# Side-chain replacements in a nanobody designed against CbiX

The target is the cobalamin biosynthesis protein CbiX from an unclassified Limnohabitans.

Target sequence: MTDTRSPALLLFAHGSRDPAWREPLDAVCQRIAVQYPGHCELAFLEFMQPELSDALEALAQEGEQSIVVVPFFWASGKHIKTDLNEAIDRFCQAHPKVTVQVSTALGEATAVQAALVDYALSCAVMTSKL

Starting nanobody, numbered sequentially along the chain: QVQLVESGGGLVQAGGSLRLSCAASGRTSSIRFMGWFRQAPGKEREFVAAIRWSNGRTYYADSVKGRFTISRDNAKNTVYLQMNSLKPEDTAVYYCAALRRVFPYESPSAYNYWGQGTQVTVSS

Co-folded model of the target and the binder:
């Protein structure tokens, strides 16, 4: 039985032909699992599995009724936003009882920007190990 | 939050069979996959088999396909690995693991919970 009180988080990233590229993203998923009662999946635009449609379908097959897609992009440009919306629309037509919401892109989130500022400043001051 | 306990390991002659069991307890409703991994001395932990909990679909490493069968008993929250036609190269510590994601089920680093392992030794 799934935890129906918490939406599934679907982290959506570009992907890369370099298999190591996903490792920090998988680390984020592991950290979420420690503190989030719901489920988290990672999907890619290209080059890596699963792609977005496959991940959405897999979550529906697990009985998820609410999915929040979190774009792990600096910003959602017009092409990314259009392709994302088209995939979600097709999925929702096939699964009308599943709710899908899309957050702002990672780089556009105020909390992320604050952390990036702190990190960048720390690199300028006395950081030798980063 | 999830505890996994393996059993069924031991010493067996080449060509023989063993059946491993892994009982899951705790907050098992969050599990998407149960799997078996193995680690021989001096080698990395490698994927053996996995079963998707929602639909029972099974997945196998090429090296064990046709010889090993993963199965489940939902009532007992238990997964099994039937190992037939065993070879000396199957000698390893076998680990049960549970995954809260659907992807990637072959990657040991993705798995959230691990048992302590059970030794399987195949003698010639």
């Amino acid at each position: 039985m799934t935890d129906t009180r918490s939406p599934a988080l679907l982290l959506f990233a570009h992907g890369s032909r370099d298999p190591a590229w996903r490792e920090p993203l998988d680390a984020v998923c592991q950290r979420i699992a420690v503190q989030y009662p719901g489920h988290c999946e990672l999907a890619f635009l290209e080059f890596m599995q699963p792609e977005l449609s496959d991940a959405l379908e897999a979550l529906a097959q697990e009985g998820e009724q609410s999915i929040v897609v979190v774009p792990f992009f600096w910003a959602s440009g017009k092409h990314i936003k259009t392709d994302l919306n088209e995939a979600i629309d097709r999925f929702c037509q096939a699964h009308p009882k599943v709710t899908v919401q899309v957050s702002t892109a990672l780089g556009e989130a105020t909390a992320v920007q604050a952390a990036l500022v702190d990190y960048a400043l720390s690199c300028a001051v006395m950081t030798s190990k980063l | 939050q999830v505890q996994l306990v393996e059993s069924g390991g031991g010493l067996v002659q080449a060509g023989g069979s063993l059946r491993l069991s892994c009982a899951a307890s705790g907050r098992t409703s969050s599990i998407r996959f149960m799997g078996w991994f193995r680690q021989a001395p001096g080698k990395e932990r490698e994927f053996v088999a996995a079963i998707r909990w929602s639909n029972g679909r099974t997945y196998y490493a090429d090296s064990v396909k046709g010889r090993f069968t993963i199965s489940r008993d939902n009532a007992k929250n238990t997964v099994y690995l039937q190992m037939n036609s065993l070879k000396p190269e199957d000698t390893a510590v076998y680990y049960c693991a549970a995954l809260r994601r659907v992807f990637p089920y072959e990657s040991p680093s993705a798995y959230n919970y691990w048992g302590q392992g059970t030794q399987v030794t195949v003698s010639s």

Every effect described here rests on how a structure prediction rates the interface, so structures and outcomes alike are computed, not measured.

Step 1. The nanobody takes four replacements: Arg32 to Ser, Ser54 to Glu, Arg101 to Val and Phe103 to Val. In the starting design, the first parent, Arg32 in CDR1 contacts target His39, Glu62 and Glu64, and Ser54 in CDR2 hydrogen-bonds to Glu62. In CDR3, Arg101 forms a salt bridge with target Asp26, and Phe103 rests against target Pro50 and Ala58. The variant scores far below the parent. It has no reliable placement, plausibly because salt bridges and aromatic packing are removed together.

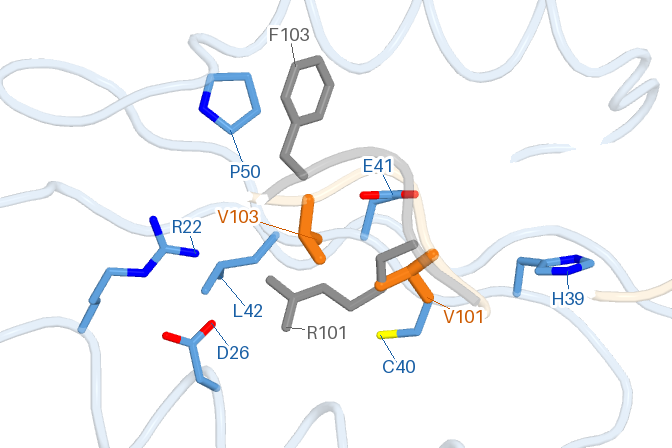
Arg101 to Val and Phe103 to Val overlaid on the parent's pose, with old side chains gray, new ones orange, and target residues including Asp26, Glu41 and Pro50 blue. These views use one predicted model apiece and draw its polar contacts as dashes; the text follows the consensus of the predictions, so the two can differ.

Step 2. CDR3 changes by Arg100 to Leu, Pro104 to Leu, Ala110 to Leu and Asn112 to Ala. Arg100 hydrogen-bonds to the target backbone at Ala33, Pro37 and Gly38, Pro104 grazes target Arg22, and Asn112 and the Ala110 backbone hydrogen-bond to target Gln30. The set is predicted to be beneficial and is carried forward. Leu100 now lies against target Ala33 and Val34, Leu110 against Asp26 and Ala112 against Gln30, while binder Arg27 gains a hydrogen bond to the backbone of target Tyr36. Nonpolar packing may suit this helix, though no single replacement can be credited.

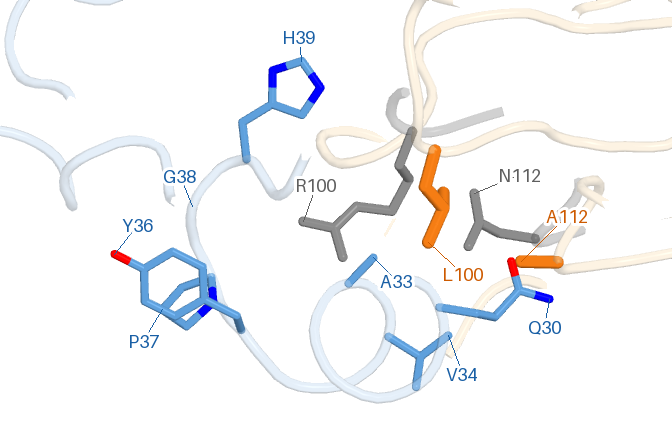
Arg100 to Leu and Asn112 to Ala, beside target Gln30, Ala33, Val34 and Pro37.

Step 3. The replacement is Tyr113 to Asp, at a CDR3 residue that only brushes target Val34. Predicted binding is weaker. Asp113 finds no steady partner and binder Leu100 loses its contact with Val34, suggesting that the tyrosine supports nearby packing.

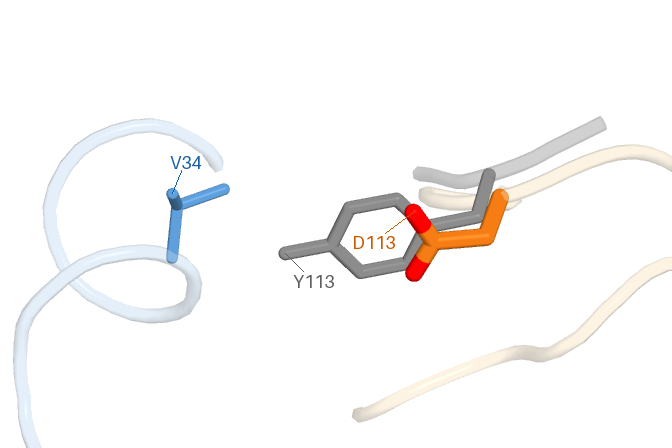
Tyr113 to Asp, with target Val34.

Step 4. Leu104 to Val shortens a CDR3 side chain in glancing contact with target Arg22 and Gln49. The calculation strongly disfavors it. No dependable binding mode emerges, and such light contacts do not explain the loss.

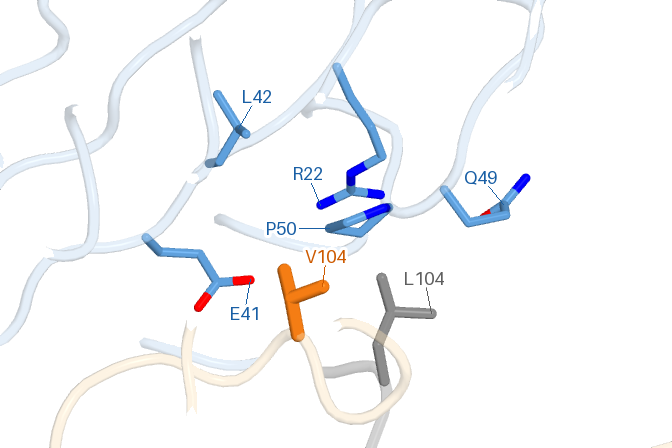
Leu104 to Val, near target Arg22, Gln49 and Pro50.

Step 5. Leu100 to Tyr, Val102 to Arg, Phe103 to Val and Leu110 to Arg are combined. The leucines cover target Ala33, Val34 and Asp26. Val102 makes a backbone hydrogen bond to target Glu41 and touches Glu62, while Phe103 meets target Pro50, Ala55 and Ala58. The combination is expected to hurt greatly. The nanobody's position becomes uncertain, perhaps because several nonpolar contacts change size or acquire charge at once.

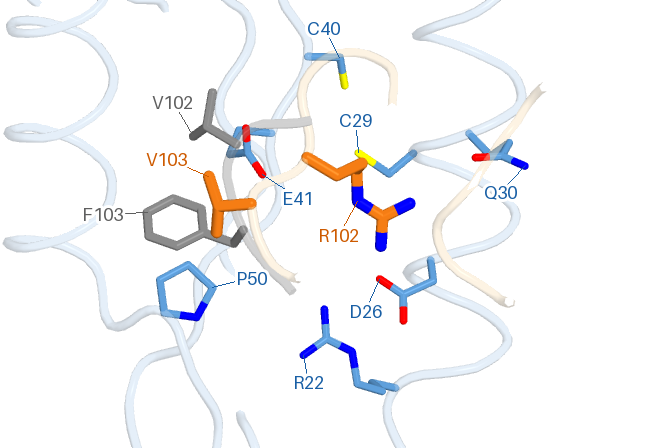
Phe103 to Val and Val102 to Arg overlaid on the parent's pose, with target Cys29, Glu41 and Pro50.

Step 6. Arg32 to Gln removes the charge from a CDR1 residue that, in this parent, leans on target His39. Predicted binding is much weaker. With no trustworthy complex to inspect, one possible reason is lost attraction to nearby target Glu62 and Glu64.

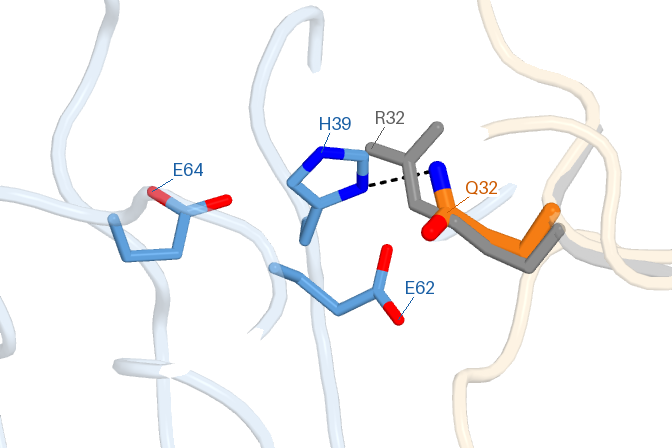
Arg32 to Gln, with target His39, Glu62 and Glu64.

Step 7. This step makes Arg27 to His, Ser54 to Arg, Leu100 to Val and Leu110 to Val. Arg27 in CDR1 hydrogen-bonds to the backbone of target Val34 and Tyr36, Ser54 bonds to target Glu62, and the leucines sit on target Ala33, Val34 and Asp26. The result scores far below the parent. It is not docked with confidence, and lost hydrogen bonds or the valines' shorter reach could contribute.

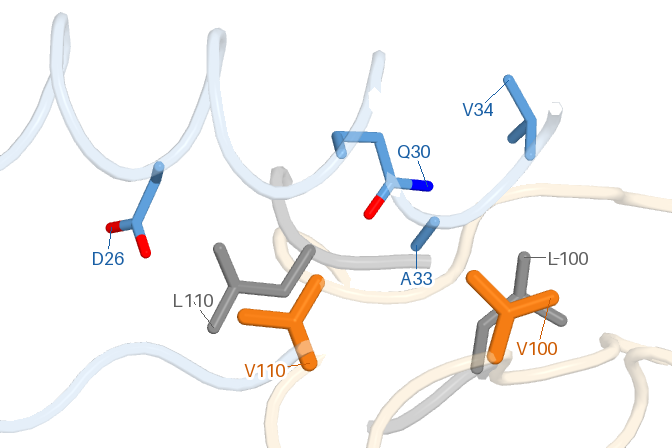
Leu100 to Val and Leu110 to Val, along target Asp26, Gln30, Ala33 and Val34.

Step 8. CDR1 and CDR2 receive Arg27 to Asn, Arg32 to Lys, Arg52 to Tyr and Ser54 to Asn. On the target, Arg27 reaches the Val34 and Tyr36 backbone, Arg32 touches His39, and Arg52 and Ser54 hold Glu62 by a salt bridge and a hydrogen bond. The set is predicted to be strongly deleterious. No clear pose remains. Disrupted pairing with Glu62 is a plausible cause, but the replacements cannot be separated.

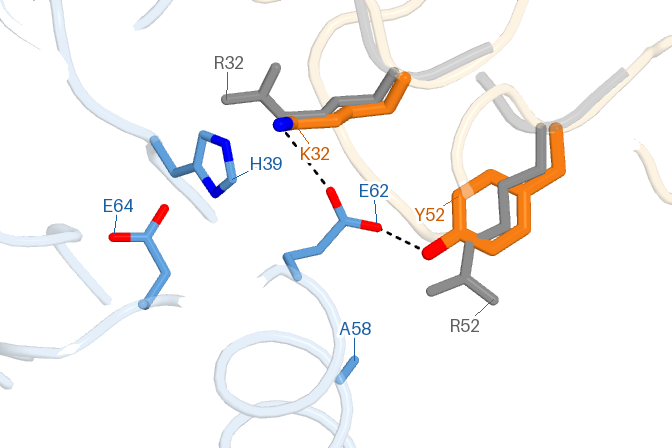
Arg32 to Lys and Arg52 to Tyr, with target His39, Ala58, Glu62 and Glu64.

Step 9. Leu104 to Ile reshapes the binder side chain that skims target Arg22 and Gln49. This is heavily disfavored by the calculation. The placement is unreliable, and again the contacts offer no explanation. Isoleucine and valine both branch at the beta carbon, unlike leucine and the original proline, so they may distort CDR3.

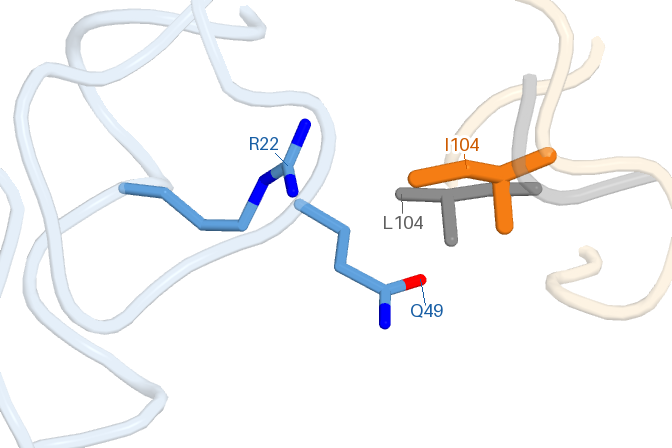
Leu104 to Ile overlaid on the parent's pose, with target Arg22 and Gln49.

Step 10. Asn55 to Leu alters a CDR2 residue with no steady target contact. It is expected to help, and the variant becomes the parent. Leu55 only grazes target Gln61, but binder Arg52 gains hydrogen bonds to Gln61 and the backbone of target Ala58. The benefit may therefore be indirect, through better seating of Arg52.

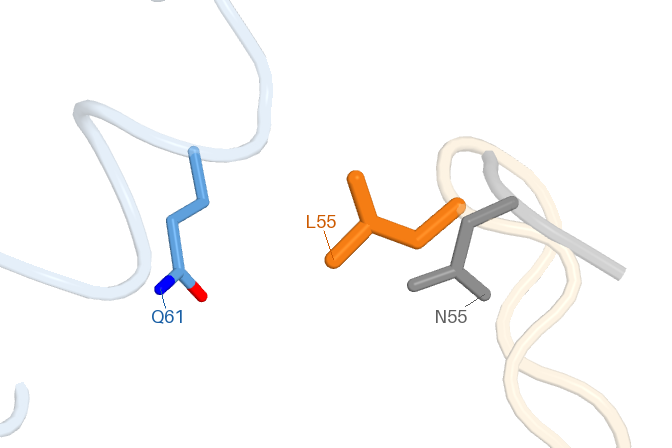
Asn55 to Leu, with target Gln61.

Step 11. CDR3 takes Leu100 to Met, Arg101 to Ser, Val102 to Asn and Tyr113 to Phe. On the target, Leu100 covers Ala33 and Val34, Arg101 pairs with Asp26 and lies along Cys29 and Glu41, Val102 contacts Glu41 and Glu62, and Tyr113 brushes Val34. Predicted binding is far weaker. The new contacts cannot be assigned, but losing a salt bridge and making position 102 polar are both candidate causes.

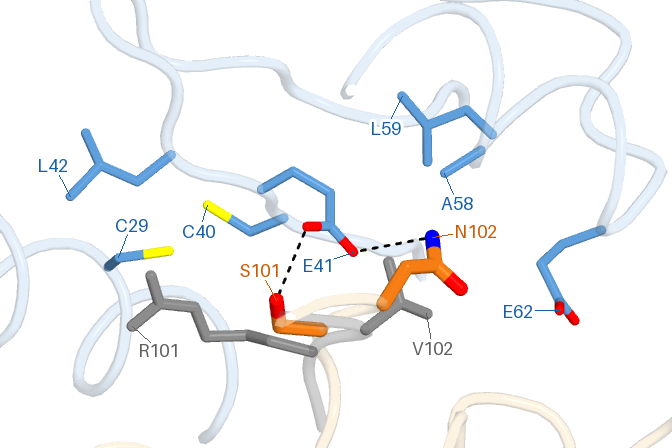
Val102 to Asn and Arg101 to Ser, with target Cys29, Glu41, Ala58 and Glu62.

Step 12. Phe103 to Tyr adds a hydroxyl to the binder ring lying against target Glu41, Pro50, Ala55 and Ala58. The variant scores far below the parent. Tyr103 keeps only Pro50, so the hydroxyl probably fits poorly on this largely nonpolar patch and shifts the ring.

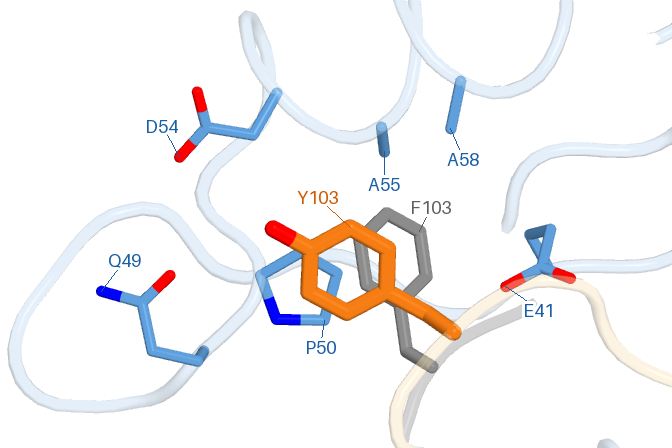
Phe103 to Tyr, with target Glu41, Pro50, Ala55 and Ala58.

Step 13. Phe103 to Leu puts a smaller aliphatic group in place of the ring on that same target patch. It is predicted to be highly deleterious. Leu103 reaches target Pro50 and Ala58 but not Glu41 or Ala55, and binder Arg52 loses its hydrogen bonds to target Ala58 and Gln61. Hydrophobicity alone seems insufficient without the ring's size and shape.

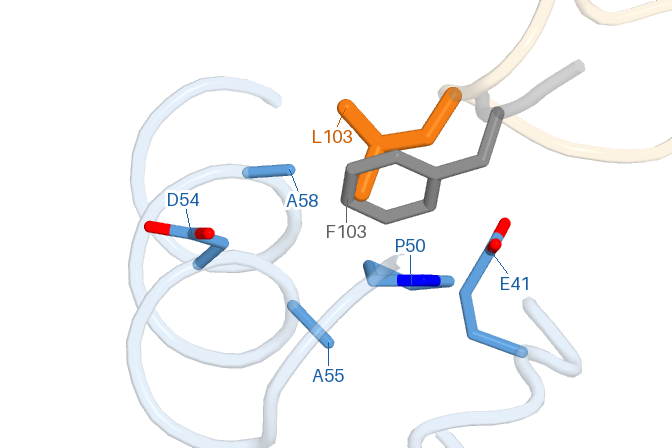
Phe103 to Leu, with target Glu41, Pro50, Ala55 and Ala58.

Step 14. Val102 to Leu lengthens the CDR3 residue that touches target Glu62 and bonds through its backbone to target Glu41. The calculation favors it, and it is carried forward. Leu102 keeps those contacts and adds packing against target Glu41, Ala58 and Leu59, while binder Arg32 gains a hydrogen bond to target His39. Leucine likely fills space that valine leaves open, although binder Phe103 gives up its Glu41 contact.

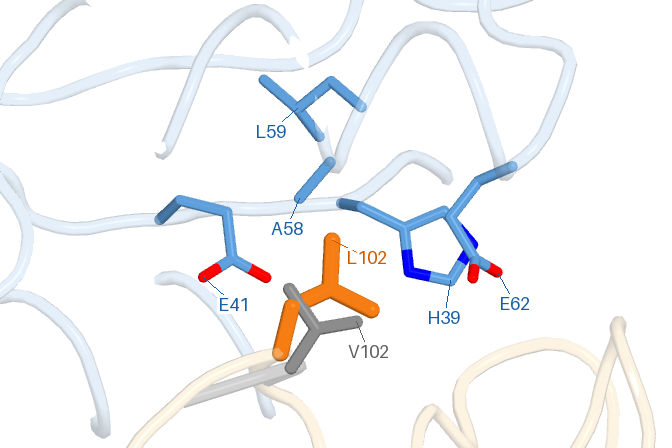
Val102 to Leu, with target Glu41, Ala58, Leu59 and Glu62.

Step 15. Leu102 to His exchanges the binder side chain nestled among target Glu41, Ala58, Leu59 and Glu62. This is expected to hurt severely. No convincing complex is predicted, possibly because a rigid, polar ring suits this space less well than valine or leucine.

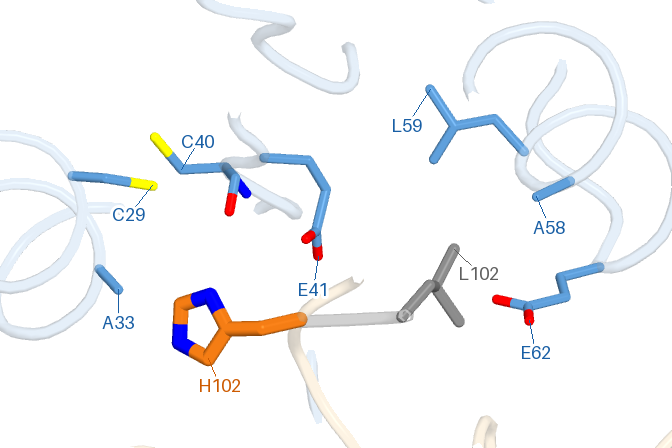
Leu102 to His, with target Glu41, Ala58, Leu59 and Glu62.

Step 16. Arg32 to Glu reverses the charge of a binder residue that now hydrogen-bonds to target His39 and forms salt bridges with Glu62 and Glu64. Predicted binding is much weaker than the parent's. The pose is left unresolved. Repulsion by the target glutamates is likely, though the result with neutral glutamine suggests that losing arginine is costly in itself.

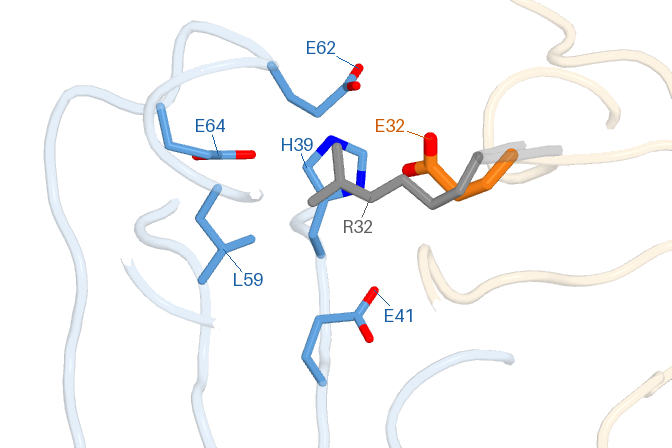
Arg32 to Glu, with target His39, Glu62 and Glu64.

The best design comes from step 14 and carries Asn55 to Leu, Arg100 to Leu, Val102 to Leu, Pro104 to Leu, Ala110 to Leu and Asn112 to Ala. It scores far above the start, and its interface is predicted with moderate confidence.

Final sequence: QVQLVESGGGLVQAGGSLRLSCAASGRTSSIRFMGWFRQAPGKEREFVAAIRWSLGRTYYADSVKGRFTISRDNAKNTVYLQMNSLKPEDTAVYYCAALLRLFLYESPSLYAYWGQGTQVTVSS

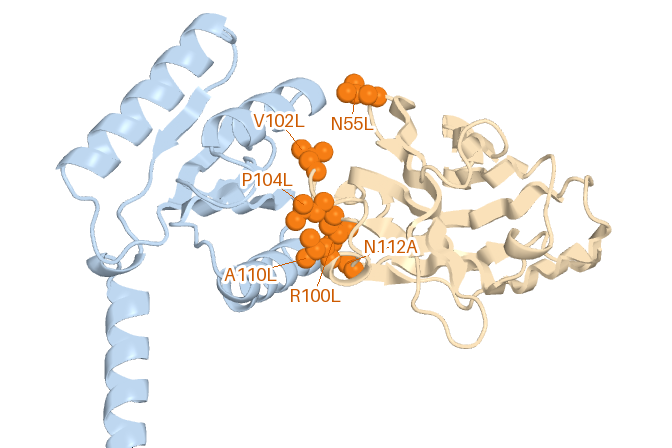
The final complex, with the target pale blue, the nanobody pale orange and side chains that differ from the start as orange spheres.

Against CbiX, the predictions favor closely fitted nonpolar side chains in CDR3. The clearest preferences are leucine at binder position 102, reaching target Ala58 and Leu59, and phenylalanine at 103, over target Pro50, Ala55 and Ala58. Binder Leu100 and Leu110 cover the target helix bearing Asp26, Ala33 and Val34, although their support comes only from combined replacements.

Around this packing, the predictions favor arginines facing the target's acidic residues. The evidence is firmest for binder Arg32, beside target His39, Glu62 and Glu64. Binder Arg52 and Ser54 engage target Glu62, Arg101 pairs with target Asp26, and Arg27 bonds to the target backbone, but none of these is tested alone. At the binder's periphery, Leu55, Leu104 and Tyr113 are favored despite little direct contact. The calculations argue against glutamine or glutamate at 32, histidine at 102, tyrosine or leucine at 103, valine or isoleucine at 104, and aspartate at 113.